How do you hold on to a protein surface that is greasy in one place and charged in the next? This site on the target offers the exposed edge of a β-strand, which another strand can pair with through its backbone. Around that edge lie leucines and a methionine that call for nonpolar partners, and close by are acidic side chains that call for positive charge or a hydrogen bond. A good binder has to satisfy all of these at once.

The target is HypA, a hydrogenase maturation factor from Pseudomonadota, which helps deliver nickel to hydrogenase enzymes. The binder is a 64-residue miniprotein. Structures and outcomes alike are computed: each result is a predicted change in binding, and nobody has measured it.

Target sequence: MHELSVARALLRQVERLAGEHRALAVRGVTVRIGPLSGVEPGLLARAFPRAAAGSVADGAELRIESVPVRVHCEDCGAEGEAAPNRLACPACGSLNTRLAGGDEMLLVSLELETSDV

Starting binder sequence: PPPFPRQFVIIIIRDRGGEVNVVLVDADGGVSPEERRRAIEDALRRAGDDEALREALRRAAAAQ

Folding the sequences together gives this model.
């Protein structure tokens, strides 16, 4: 359910950009999804073809890039990878950290087919 | 807030004549030069041995 709603939101952005460039078809969509985004990549991959059916993006390849969780340590200033279930500084072990990455839900690239005029 | 709020998108345009062009879309402005450079590097990695796409990416990078 949630992933279909996310897939429809992705499709709207794809359709807008495709329309702005007068695309005949969308061939590829690349997104970046973090572990803390609340979106399951596998479920999104199944939902997107359903949302895109009959649209300019029908049959487009969806590529999902995973990214690690990253934190910034408020105690020692280091930035680095952390486990999704334990946002600890990789340098000093402090839990006094802020999220620096891993919650992304981004459209990063589109591949479009257009006419040559 | 809507999902997919990232505004910098690399658009790869393949026309029917076989030409490949790249457009860099920054809808809200303000992507840093470092973020732009990193995005182009990632796209070059994804392009692999597709030389037409790699050439188009290089042209887009040089236009800035």
């Amino acid at each position: 359910m949630h992933e279909l709603s996310v897939a429809r939101a992705l499709l709207r952005q794809v359709e807008r950009l495709a329309g702005e460039h007068r695309a005949l078809a969308v061939r590829g969509v690349t997104v970046r999804i973090g572990p803390l985004s609340g979106v399951e990549p596998g479920l999104l991959a199944r939902a997107f073809p359903r949302a895109a059916a009959g649209s300019v993006a029908d049959g487009a390849e969806l590529r999902i890039e995973s990214v690690p969780v990253r934190v910034h340590c408020e105690d020692c200033g280091a930035e680095g990878e952390a486990a999704p279930n334990r946002l600890a500084c990789p340098a000093c072990g402090s839990l006094n950290t802020r999220l620096a990455g891993g919650d992304e839900m981004l459209l990063v690239s589109l591949e479009l087919e257009t006419s040559d005029v | 807030p809507p999902p997919f709020p990232r505004q910098f998108v690399i658009i790869i345009i393949r026309d029917r004549g076989g030409e490949v062009n790249v457009v860099l879309v920054d809808a809200d402005g303000g992507v840093s030069p470092e973020e732009r450079r990193r995005a182009i590097e990632d796209a070059l990695r994804r392009a692999g041995d597709d030389e037409a796409l790699r050439e188009a990416l290089r042209r887009a990078a040089a236009a800035q």

In the starting model, the binder's first strand, roughly V9 to D15, pairs with target residues 108 to 114. The loop before it puts F4 into a nonpolar pocket, and a helix brings R46 to the target's E65. Edits are tried in steps, always on the best design so far, which is called the template.

## Step 1: R6V/D15T

R6 sits in the binder's loop and has no steady partner on the target. D15, at the end of the first strand, lies against the target's D116, acid beside acid. Would you rate R6V/D15T as positive, negative or null for affinity?

Positive, most likely. The pair is predicted to bind better, and it becomes the new template. V6 now rests on the target's L107, and T15 hydrogen-bonds to D116. A likely reason is that a repulsion between two negative charges is gone, though the model can't divide the credit between the two edits.

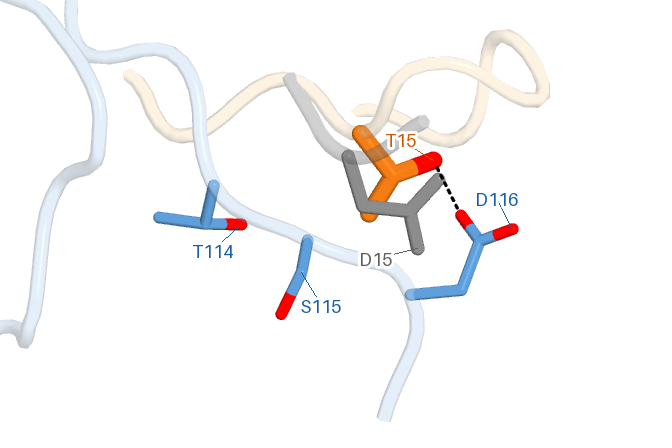
D15T near the target's T114, S115 and D116, with the old side chain in gray, the new one in orange and the target's residues in blue. The close-ups each come from a single predicted structure, whose polar contacts are dashed; the description keeps to bonds found in a majority of the models.

## Step 2: I10L/R14H

Both residues are in the first strand. I10 pairs through its backbone with the target's V108 and L110, while R14 forms a salt bridge with the target's E111. How would I10L/R14H change the binder's engagement with the target?

It weakens engagement badly, according to the prediction, and the template stays as it was. L10 keeps the backbone pairing. H14 still hydrogen-bonds to E111 and also reaches the target's R27, but the salt bridge is lost. Histidine is mostly uncharged at neutral pH, so weaker attraction to E111 may be part of the cost.

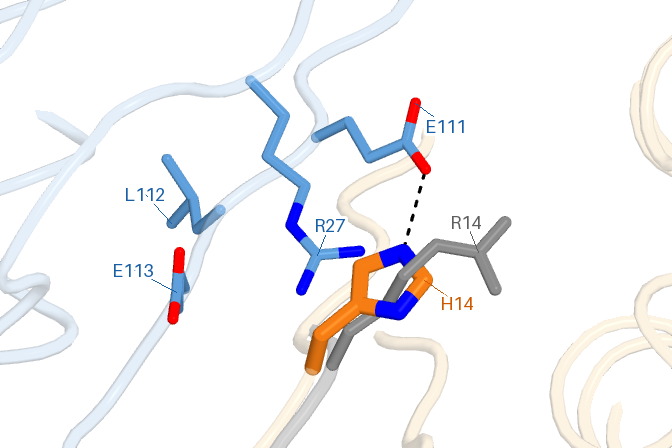
R14H near the target's R27, E111, L112 and E113.

## Step 3: F8Y/T15S

F8, early in the strand, only grazes the target's L107 and V108. T15 holds its hydrogen bond to D116. Is F8Y/T15S bad news for the binding of the binder, if you don't mind my asking?

Yes, it's expected to be bad news, and the edits are dropped. Y8 grazes the same two residues as before. S15 makes only glancing contact with T114, S115 and D116, and the hydrogen bond is absent. That loss may contribute, since serine has the hydroxyl but lacks threonine's methyl group.

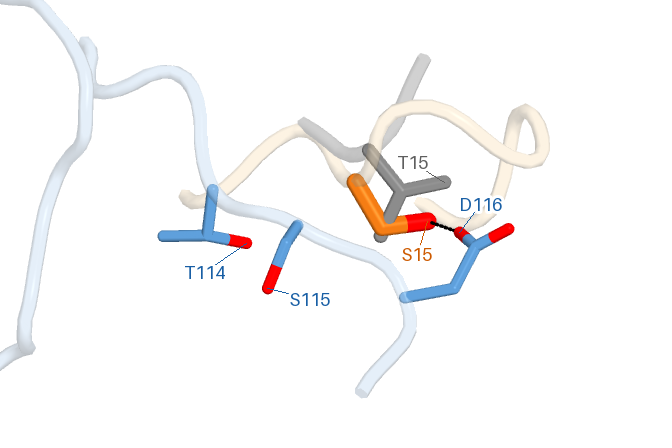
T15S near the target's T114, S115 and D116.

## Step 4: P2I/R16K/R46Y

P2 lightly touches the target's A9. R16, just past the first strand, makes a salt bridge with the target's E113. R46, on the helix, does the same with E65 and also lies against T30 and R63. Positive, negative or null for affinity?

Negative, most likely, so the template is kept. I2 makes a backbone hydrogen bond to the target's R12, and K16 stays against E113 without a clear salt bridge. Y46 touches only R63. Tyrosine carries no charge to offer E65, which may explain some of the predicted loss.

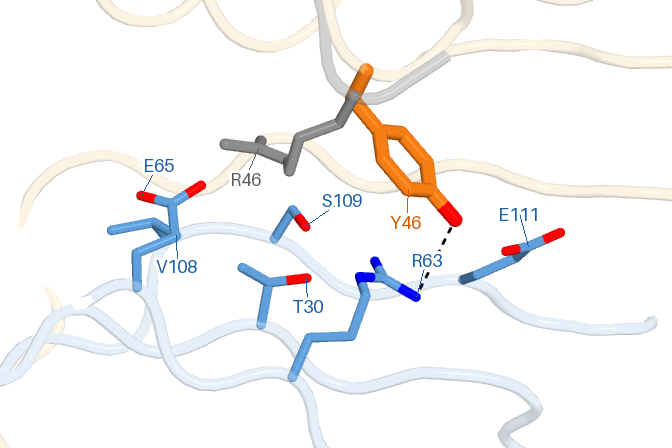
R46Y near the target's T30, R63 and E65, with V108, S109 and E111 also drawn.

## Step 5: F8W/I12Q/R46I

F8 again grazes L107 and V108. I12, mid-strand, pairs through its backbone with the target's L110 and L112, and its side chain lies on E111. R46 holds E65. How would this trio change the binder's engagement with the target?

The model expects a large weakening, and none of the three is kept. W8 and Q12 touch the same target residues as the side chains they replace. I46 barely reaches E65, so the salt bridge is gone, as an uncharged side chain would suggest. Whether that accounts for the whole drop is unclear.

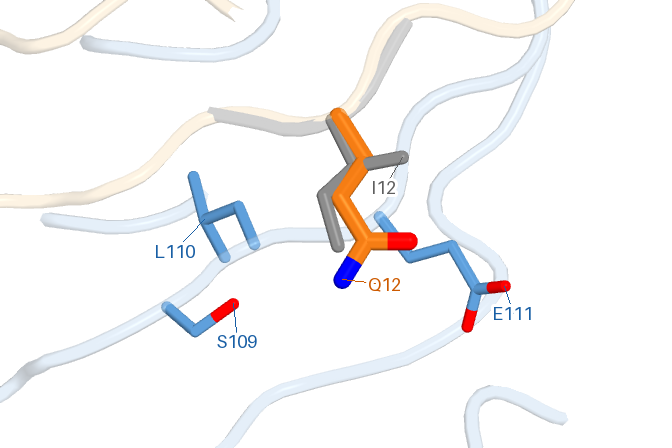
I12Q near the target's S109, L110 and E111.

## Step 6: P5E/Q7E/T15R

P5 rests on the target's M105 and pairs through its backbone with L107. Q7 lies on L106, and T15 hydrogen-bonds to D116. Might I ask whether P5E/Q7E/T15R is bad news for binding?

Yes, the prediction is for weaker binding, and the template stands. E5 only skims M105 and L106 and loses the backbone pairing, while E7 still lies on L106. R15 stays against D116, but opposite charge there does not rescue the set. Placing acids beside nonpolar side chains is a plausible part of the problem.

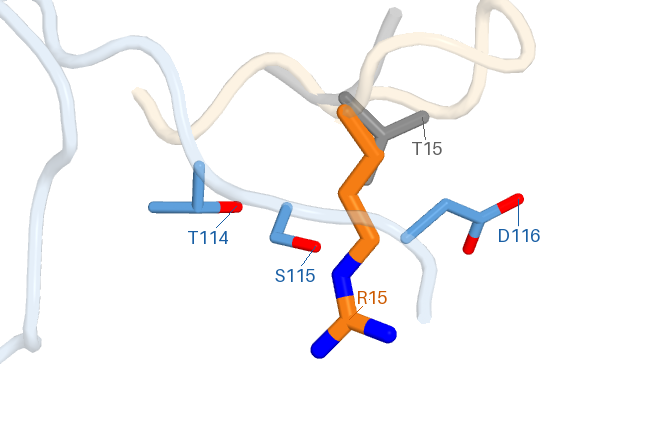
T15R near the target's T114, S115 and D116.

## Step 7: I11T/R16H

I11 points its side chain at the target's H21, L110 and L112. R16 has its salt bridge with E113. Rate I11T/R16H: positive, negative or null for affinity?

Negative, most likely, and by a wide margin, so neither edit is carried forward. T11 keeps only L112. H16 hydrogen-bonds to E113 instead of forming the salt bridge, and its backbone bonds to D116. Threonine is smaller and more polar than isoleucine, a poorer match for a leucine-lined patch.

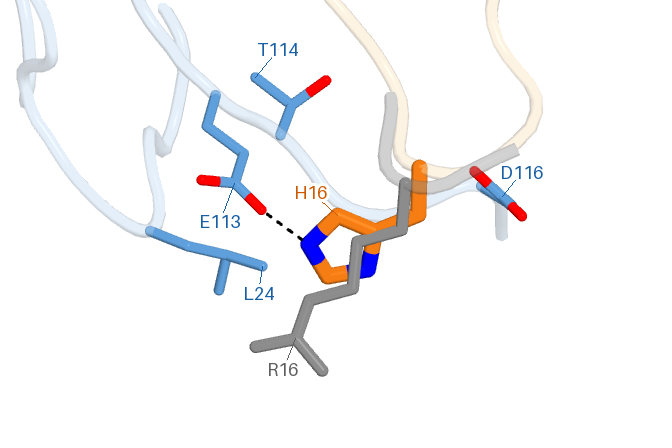
R16H near the target's L24, E113, T114 and D116.

## Step 8: V9L/I13L/N21G

V9 lies on the target's S109, and I13 on H21 and T114. N21, in the binder's second strand, has no steady partner. How would V9L/I13L/N21G change the binder's engagement with the target?

It strengthens engagement, the model predicts, and this version becomes the new template. L9 now covers L17, L107, V108 and S109, and L13 adds L112. G21 just brushes V117. The longer leucine at position 9 probably helps by filling more nonpolar surface, but the three edits are not tested apart. T15 loses its hydrogen bond to D116 yet stays in contact.

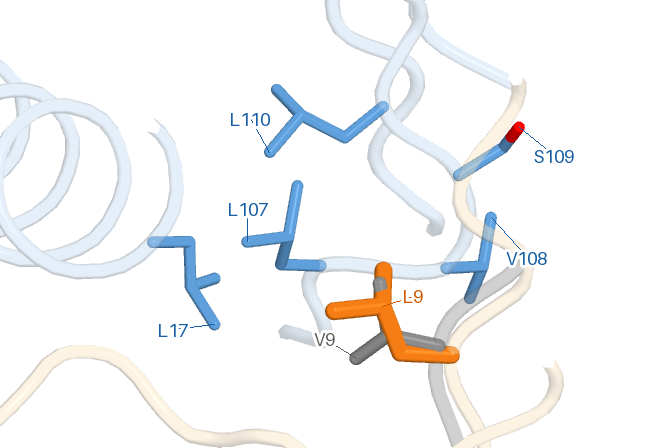
V9L near the target's L17, L107, V108, S109 and L110.

## Step 9: F4K/Q7L

F4 sits among the target's V6, A9, L10, V31, M105, L106 and L107. Q7 lies on L106. Is F4K/Q7L bad news for the binding of the binder?

Yes, very bad news by the prediction, and the template is unchanged. K4 barely touches Q13, M105 and L106, and L7 has no steady contact. The neighboring P5 also lets go of M105 and L107. A charged lysine is likely a poor tenant for a pocket this nonpolar.

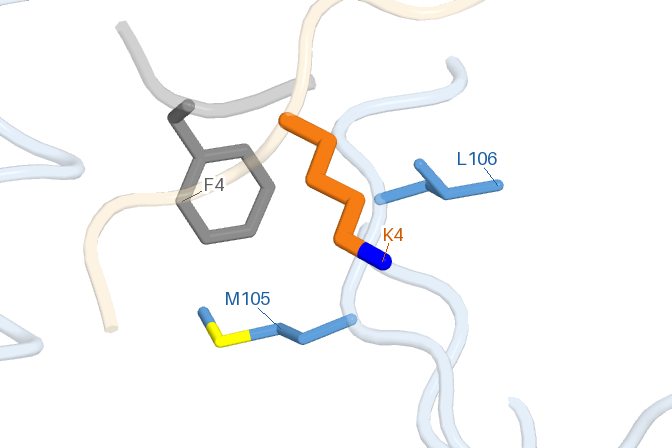
F4K near the target's M105 and L106, with the old binder laid onto the new pose.

## Step 10: F4Y/L13P/R46T

F4 fills the same pocket, L13 covers H21, L112 and T114, and R46 bridges to E65. Would F4Y/L13P/R46T be positive, negative or null for affinity?

Negative, most likely, and heavily so; the template survives. Y4 finds no steady partner, P13 shifts to T114 and V117, and T46 touches nothing reliably. Tyrosine is aromatic like phenylalanine, but its added hydroxyl may not suit the pocket. The other two edits could equally have disturbed the fit.

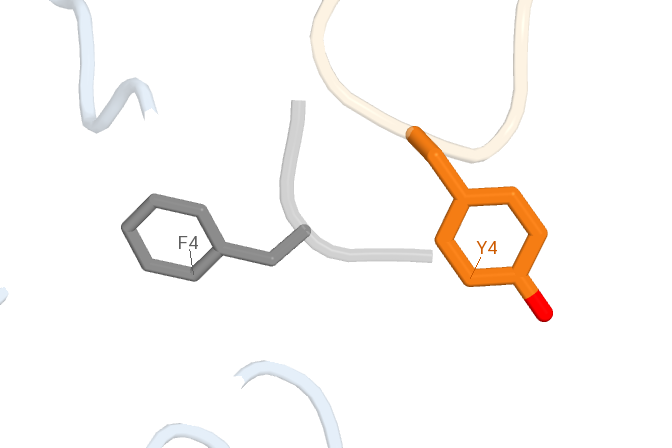
F4Y with the old binder laid onto the new pose, where no target residue is close enough to be drawn.

## Step 11: P3L/F8L

P3 only brushes the target's Q13, and F8 still grazes L107 and V108. How would P3L/F8L change the way the binder engages its target?

It is predicted to weaken engagement, so the template stays. L3 gains V6, A9 and M105, and L8 sits much as F8 did. Meanwhile F4 gives up A9 and L107, and P5 gives up M105. The new leucine appears to gain its contacts at its neighbors' expense.

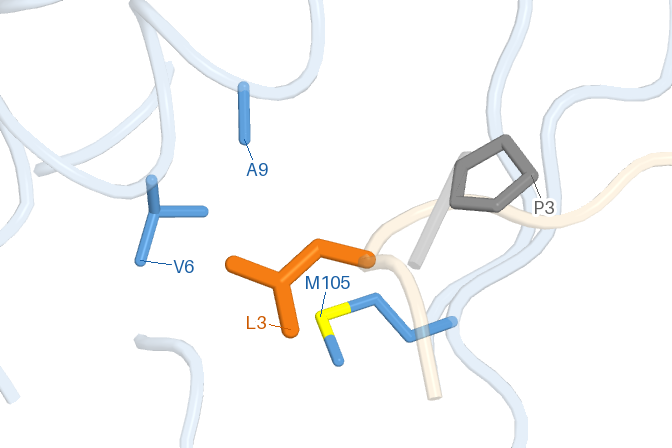
P3L near the target's V6, A9 and M105, with the old binder laid onto the new pose.

## Step 12: F4N/V6W/V23D

F4 fills its pocket, V6 lies on the target's Q13 and L107, and V23, in the second strand, lies on H21. May I ask whether F4N/V6W/V23D is bad news for binding?

Yes, it's probably bad news, and the set is discarded. N4 only skims M105, L106 and L107. W6 reaches L17 as well as L107, and D23 hydrogen-bonds to H21. Those gains don't offset the rest in the prediction, perhaps because asparagine is too small and polar to replace F4.

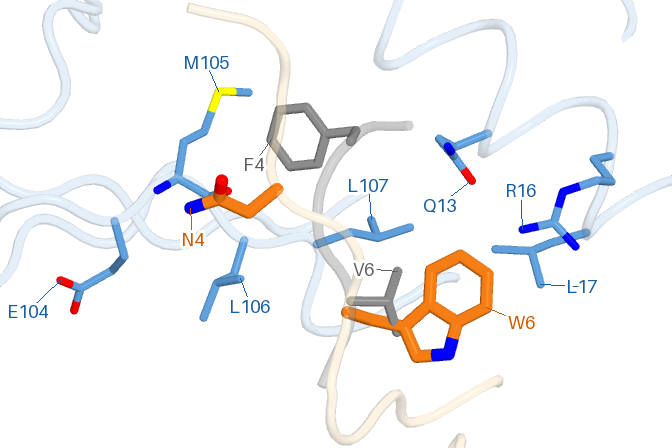
F4N and V6W near the target's Q13, L17, M105, L106 and L107, with the old binder laid onto the new pose.

## Step 13: I10L/I12L

Both isoleucines pair through their backbones with the target's edge strand, I10 with V108 and L110, I12 with L110 and L112. I12 also lies on E111. Positive, negative or null?

Negative, most likely, and the isoleucines remain. Both leucines keep all of those contacts. The only listed change is distant, with R46 no longer resting on T30, so the contacts do little to explain the result.

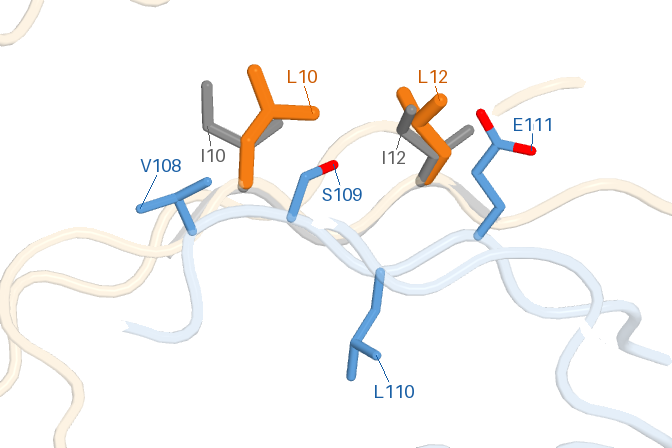
I12L and I10L near the target's V108, S109, L110 and E111.

## Step 14: I10Y/I12Y

The same two strand positions change again, from the same starting contacts. How would I10Y/I12Y affect engagement with the target?

It weakens engagement a great deal, in the model's estimate, and the template holds. The strand pairing persists, but Y10 loses a backbone hydrogen bond to S109, and Y12 lies on S109 rather than E111. R46 also loses T30 and its salt bridge with E65. The bulk of two tyrosines may be shifting the binder.

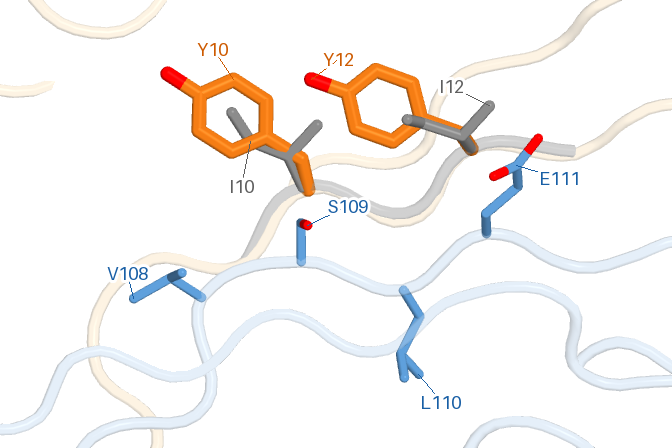
I12Y and I10Y near the target's V108, S109, L110 and E111.

## Step 15: I12A/E19F

I12 keeps its strand pairing and its contact with E111. E19, in the second strand, lies on the target's V117. Would I12A/E19F be bad news for the binder?

Yes, strongly so by prediction, and both edits are set aside. A12 retains the same contacts, while F19 has no steady partner. Losing V117 seems a small change beside so large a drop, so the contacts leave much of it unexplained.

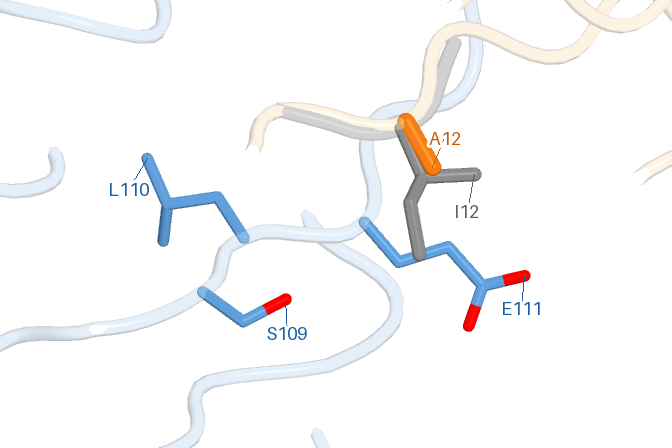
I12A near the target's S109, L110 and E111.

## Step 16: P5R/V6P

P5 rests on M105 and pairs with L107 through its backbone. V6 lies on Q13 and L107. Is P5R/V6P positive, negative or null for affinity?

Negative, most likely, so the template does not change. R5 pairs with M105 and L107 and lies on L106, but P6 only skims Q13 and L107. F4 swaps A9 for I33. Weaker nonpolar contact at position 6 may matter, though the changes are mixed.

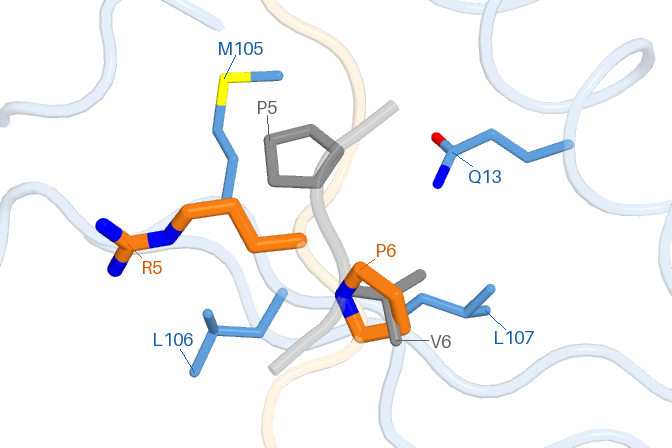
P5R and V6P near the target's Q13, M105, L106 and L107.

## Where the design ends up

The best design is the template from step 8, which carries R6V, D15T, V9L, I13L and N21G. It is predicted to bind far better than the starting design.

Final binder sequence: PPPFPVQFLIIILRTRGGEVGVVLVDADGGVSPEERRRAIEDALRRAGDDEALREALRRAAAAQ

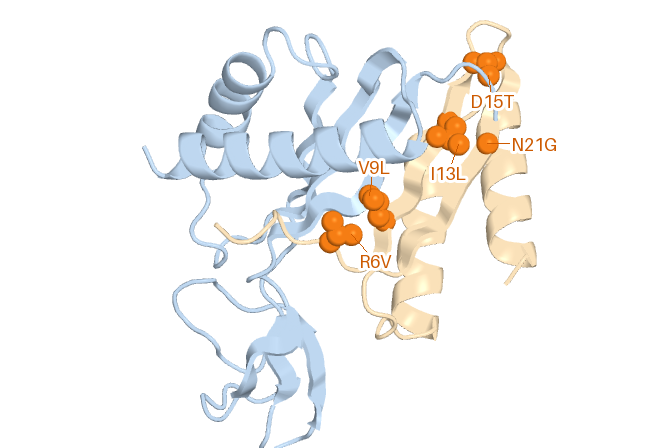
The whole final complex, with the target in pale blue, the binder in pale orange and the side chains that differ from the start as orange spheres.

## What this target wants from a binder

The predictions favor a nonpolar anchor in the loop, a strand that pairs with the target's edge, and positive charge where the target is acidic. Every step combines edits, so these lessons are leanings rather than proofs.

Position 4 carries the pocket formed by V6, A9, L10, V31, M105, L106 and L107. It favors phenylalanine; lysine, tyrosine and asparagine all appear in weaker sets and lose most or all of that contact. Next to it, proline at 5 and valine at 6 are the best choices seen.

Along the strand, leucine at 9 and 13 belongs to an improved set, and isoleucine at 11 covers more than threonine does. Isoleucine is also favored at 10 and 12. Every replacement tried there falls in a weaker set, even when the contacts look intact, so preserved pairing is no guarantee.

For charge, the predictions favor arginine at 14, 16 and 46, facing the target's E111, E113 and E65. Substitutes that lose those salt bridges come only in weaker sets. Near D116, threonine at 15 looks better than the original aspartate, while serine and arginine bring no visible gain. What to avoid, then, is acid facing acid, polar or charged groups in the F4 pocket, and new loop contacts that pull F4 and P5 away from theirs.